Client: The target is a UrcA family protein from Roseobacteraceae, possibly just one domain: MVAASLAGSALAQTTALDCVPPPVPTADLPGDVLEEYRDELGLEFSSYFTEAQRYLQCLQLAEETARQDIDAALEAYARLQALHPDKKPIQ

The starting nanobody, numbered sequentially rather than by an antibody scheme: EVQLLESGGGLVQPGGSLRLSCAASGRSLSYYNAAWFRQAPGKERELVSEINTSGSTNYADSVKGRFTISRDNSKNTLYLQMNSLKPEDTAVYYCNAAFKGVTFTIHYWGQGTLVTVSS

Consultant: All structures and binding effects here are computed predictions, not measurements.

Client: Does F104R make this binder stickier to the target?

Consultant: No, it is predicted to be less sticky. The binder's Phe104, in CDR3, lies against the target's helical residues Glu40, Leu41 and Glu44. Arginine might seem suited to those glutamates, but the variant has no reliable placement. The ring's flat, nonpolar surface probably matters more than charge here.

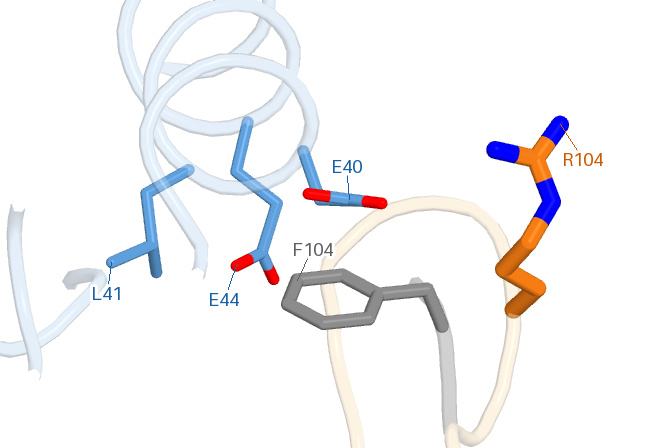
F104R overlaid on the parent pose near target Glu40, Leu41 and Glu44, with the old side chain gray, the new one orange and target residues blue. Throughout, dashed lines are the polar contacts of just the one model drawn; a bond that most other predictions lack is treated as absent in the text.

Client: How would F104A change the binder's engagement with the target?

Consultant: It weakens predicted engagement. Alanine removes the ring without adding charge, and the pose is again uncertain, suggesting that the ring's packing is itself valuable.

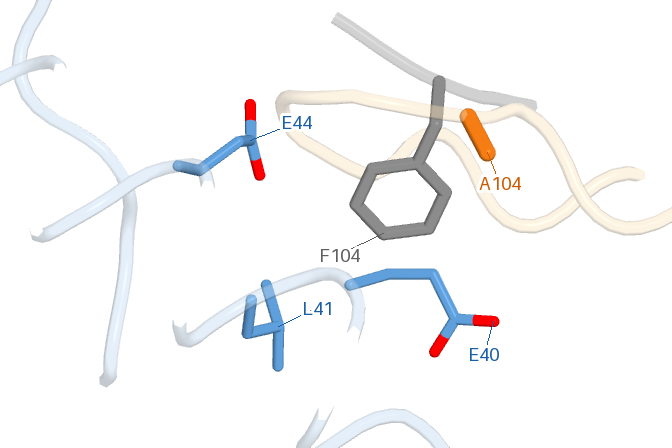
F104A overlaid on the parent pose beside target Glu40, Leu41 and Glu44.

Client: Would the T103R variant bind better or worse than the parent sequence?

Consultant: Far better, by prediction. In CDR3, Thr103 offers only a backbone hydrogen bond to the target's Glu44. Arginine keeps it, packs against the target's Pro23, Glu44 and Tyr48, hydrogen-bonds to the Pro23 backbone and forms a salt bridge with Glu51. Its length and charge seem to link a target loop with the acidic helix. The binder's Arg27 also gains contact with target Val33. T103R joins the parent sequence.

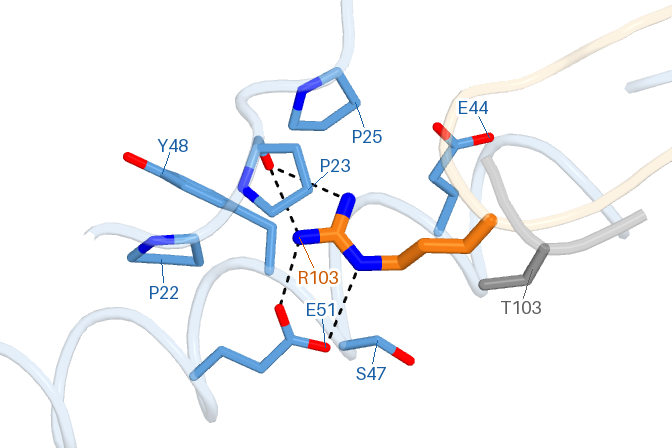
T103R with target Pro23, Glu44, Tyr48 and Glu51.

Client: I'm worried V102D might wreck binding. Should I be?

Consultant: Yes, binding is predicted to worsen. The binder's Val102, in CDR3, touches target Pro23 and makes a backbone hydrogen bond to Glu44. Aspartate preserves both but puts negative charge near Glu44, so repulsion is the likely cost in this setting. Valine stays.

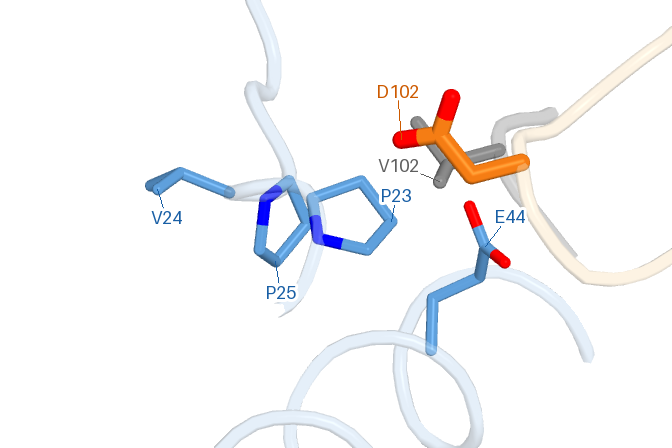
V102D with target Pro23, Pro25 and Glu44.

Client: In what direction, if any, would I106W move binding?

Consultant: Sharply downward, in the prediction. The binder's Ile106, in CDR3, nestles against target Tyr37 and Glu40. With tryptophan the complex is poorly defined, perhaps because the larger ring system cannot fit there.

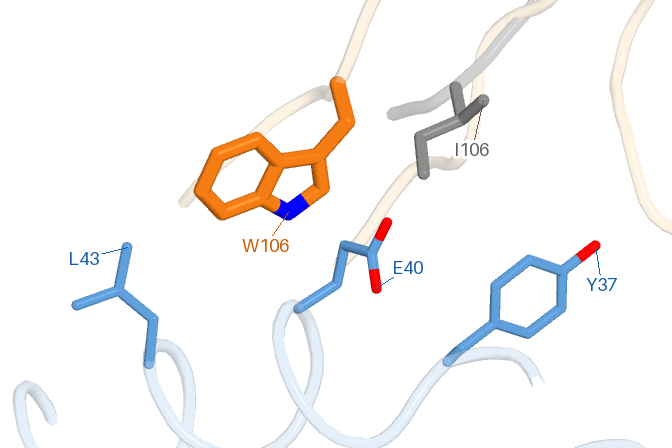
I106W with target Tyr37, Glu40 and Leu43.

Client: Does F99N make the binder stickier?

Consultant: No, it is predicted to be far less sticky. Phe99, in the binder's CDR3, covers a hydrophobic patch of target Leu29, Val33 and Tyr37. Small, polar asparagine probably cannot replace that surface, and no dependable pose emerges.

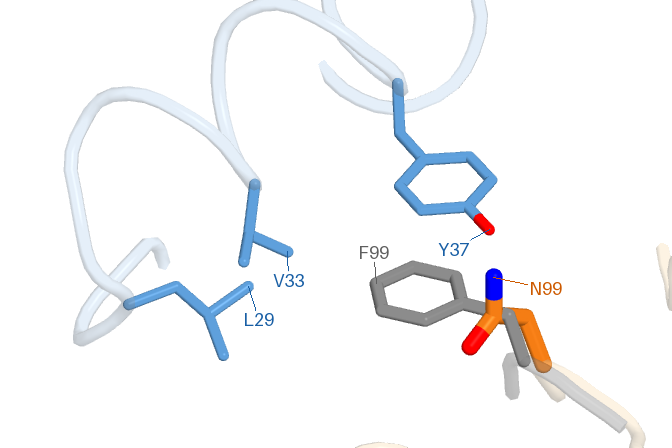
F99N overlaid on the parent pose beside target Leu29, Val33 and Tyr37.

Client: How would G101R change engagement?

Consultant: It strengthens predicted engagement. The binder's Gly101, in CDR3, only grazes target Glu44. Arginine forms a salt bridge with it, packs against it and Leu41, and hydrogen-bonds to the backbone of the target's loop residue Thr26. It apparently fills unused space with a complementary charge. G101R is carried forward alongside T103R.

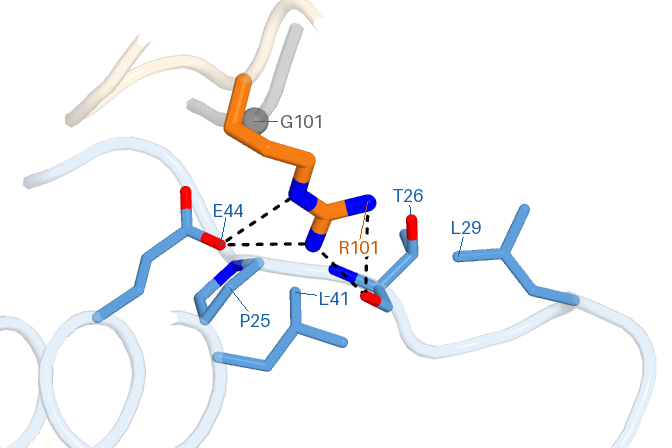
G101R with target Thr26, Leu41 and Glu44.

Client: Would F99Y bind better or worse than this parent sequence?

Consultant: Far worse, as modelled. Tyrosine adds just a hydroxyl to the ring that covers target Leu29, Val33 and Tyr37, yet the pose becomes unreliable. The patch may have neither room nor a partner for that polar group.

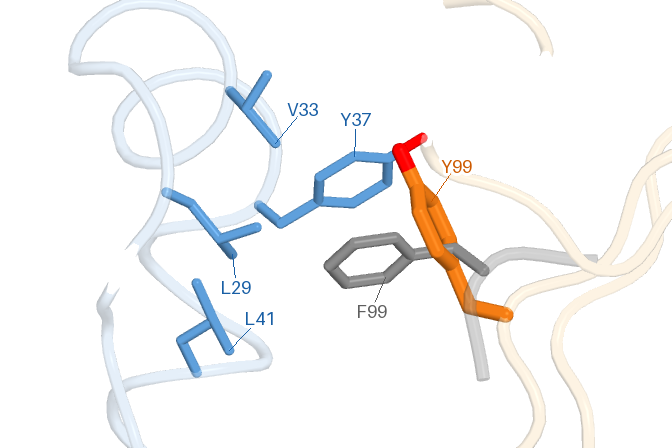
F99Y overlaid on the parent pose beside target Leu29, Val33, Tyr37 and Leu41.

Client: Should I worry that R27K might spoil binding?

Consultant: No, it seems to leave predicted binding about the same. Arg27, in the binder's CDR1, forms salt bridges with target Asp32 and Glu36 and touches Val33. Lysine loses the Asp32 bridge but keeps the one to Glu36 and packs against all these residues. Either long, positive side chain appears adequate, and the parent sequence retains arginine.

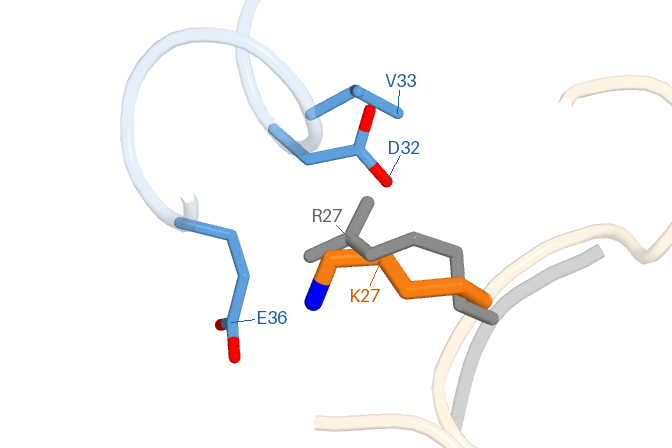
R27K with target Asp32, Val33 and Glu36.

Client: Which way, if any, would F104K move binding?

Consultant: Steeply downward, the prediction says. The phenylalanine's packing against target Glu40, Leu41 and Glu44 gives way to an uncertain pose. As with arginine, positive charge seems no substitute for the ring.

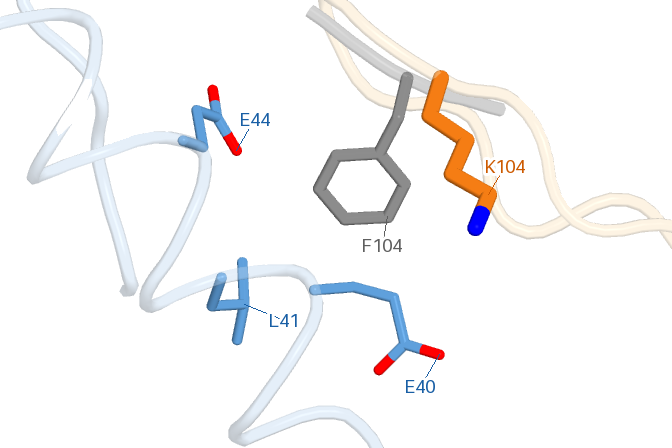
F104K with target Glu40, Leu41 and Glu44.

Client: Do F99L and I106D together make the binder stickier?

Consultant: No, the pair is predicted to be much less sticky, with no trustworthy pose. Leucine offers less surface to target Leu29, Val33 and Tyr37, while aspartate replaces isoleucine's packing with negative charge near target Glu40. Either could be responsible, and this trial cannot separate them.

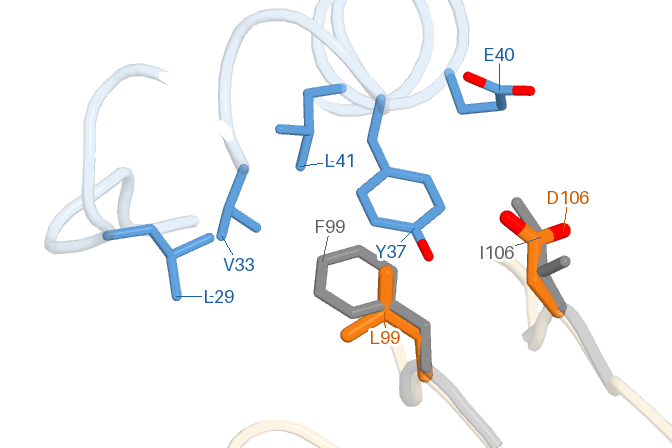
F99L and I106D overlaid on the parent pose beside target Leu29, Val33, Tyr37 and Glu40.

Client: How would the reversal R103T change engagement?

Consultant: It weakens predicted engagement. Threonine hydrogen-bonds to target Glu44 and packs against it, but loses the Glu51 salt bridge, the Tyr48 contact and the bond to the Pro23 backbone. Arginine's reach evidently still matters with the binder's Arg101 present.

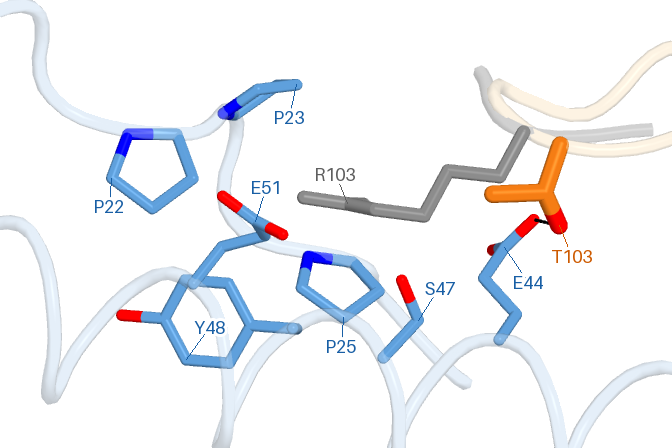
R103T with target Pro23, Glu44, Tyr48 and Glu51.

Client: With Arg101 in the parent sequence, would F99N bind better or worse?

Consultant: Far worse again, by prediction, and without a settled pose. The binder's added arginine apparently cannot compensate for losing the ring against target Leu29, Val33 and Tyr37.

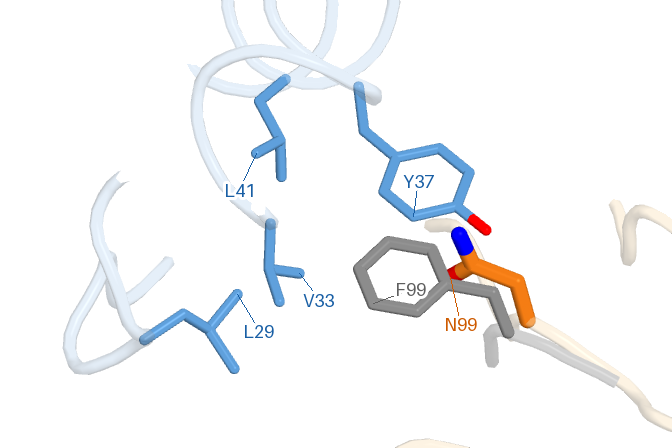
F99N overlaid on the parent pose beside target Leu29, Val33, Tyr37 and Leu41.

Client: I'm worried Y32F with R103Y might hurt binding. Should I be?

Consultant: Yes, binding is expected to worsen. In the binder's CDR1, Phe32 lacks tyrosine's hydrogen bond to target Tyr37 and hardly reaches it. The binder's Tyr103 keeps the hydrogen bonds to target Pro23 and Glu44 and packs against them, Ser47 and Tyr48, but loses the Glu51 salt bridge. Both losses are plausible causes, and neither swap is isolated.

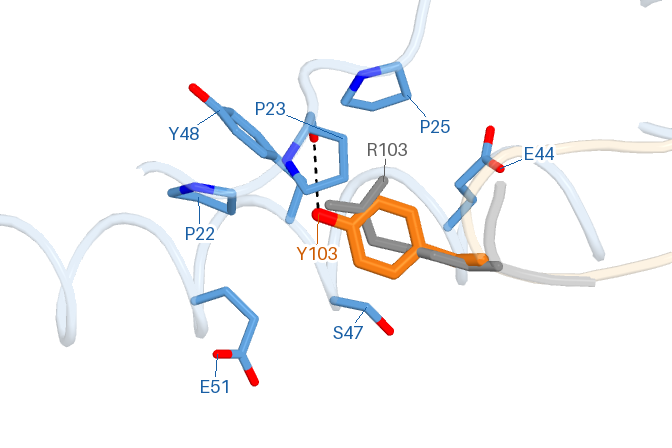
R103Y with target Pro23, Glu44, Ser47, Tyr48 and Glu51.

Client: In what direction, if any, would Y31D move binding?

Consultant: Strongly downward, as computed. The binder's Tyr31, in CDR1, rests on target Pro30 and Val33, where a loop meets the helix. Short, charged aspartate is probably a poor match for that nonpolar surface, and the variant cannot be placed with confidence.

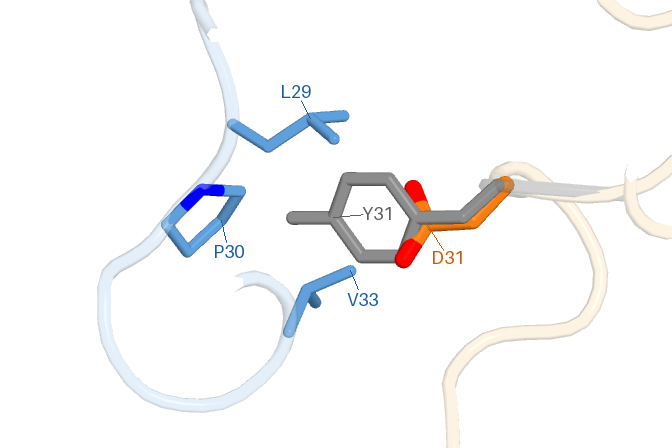
Y31D overlaid on the parent pose beside target Leu29, Pro30 and Val33.

Client: Do V102D and Y108H together make the binder stickier?

Consultant: Yes, they are predicted to make it stickier, and both are kept. In the binder's CDR3, His108 preserves tyrosine's packing and hydrogen bond with target Tyr37. Asp102 still touches target Pro23 but loses the backbone bond to Glu44. The binder's framework Glu1 trades a backbone hydrogen bond to target Glu36 for packing.

These contacts do not explain the gain. V102D alone lowered predicted binding, but that was before G101R, and this time aspartate shows no close charge conflict with Glu44. Neither swap can take the credit alone.

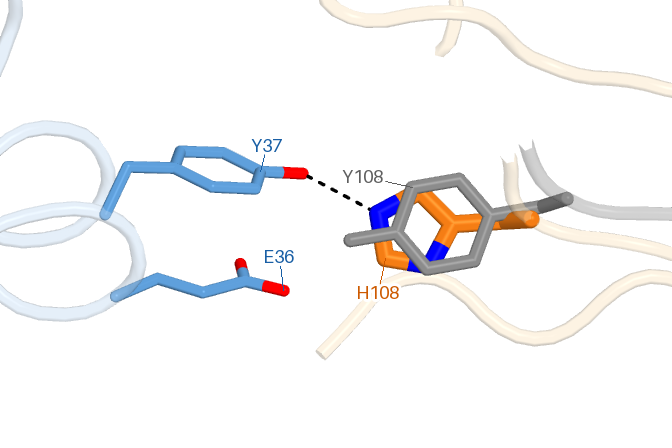
Y108H with target Glu36 and Tyr37.

Client: Which design comes out best overall?

Consultant: The one carrying G101R, V102D, T103R and Y108H. It is predicted to bind far better than the start, with moderate confidence in its interface: EVQLLESGGGLVQPGGSLRLSCAASGRSLSYYNAAWFRQAPGKERELVSEINTSGSTNYADSVKGRFTISRDNSKNTLYLQMNSLKPEDTAVYYCNAAFKRDRFTIHHWGQGTLVTVSS

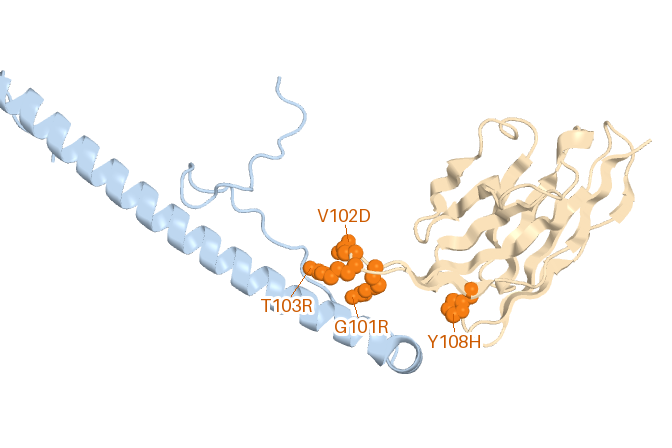
The final complex, with the target pale blue, the binder pale orange and the changed side chains as orange spheres.

Client: What does this target want from a binder?

Consultant: The predictions favor a nonpolar core with positive charges around it. Keep the binder's Phe99 on target Leu29, Val33 and Tyr37, Phe104 on Glu40, Leu41 and Glu44, Ile106 against Tyr37 and Glu40, and Tyr31 on Pro30 and Val33.

They favor arginine at binder positions 101 and 103, reaching target Glu44 and Glu51 while bonding to the loop backbone. Arginine or lysine serves at binder position 27, near target Asp32 and Glu36. Binder Tyr32 and His108 hydrogen-bond to target Tyr37, though their individual value is untested.

Avoid shrinking or charging the core residues, adding a hydroxyl at position 99 or putting tryptophan at 106. Treat aspartate at 102 cautiously, since its predicted effect is favorable only as part of a combination.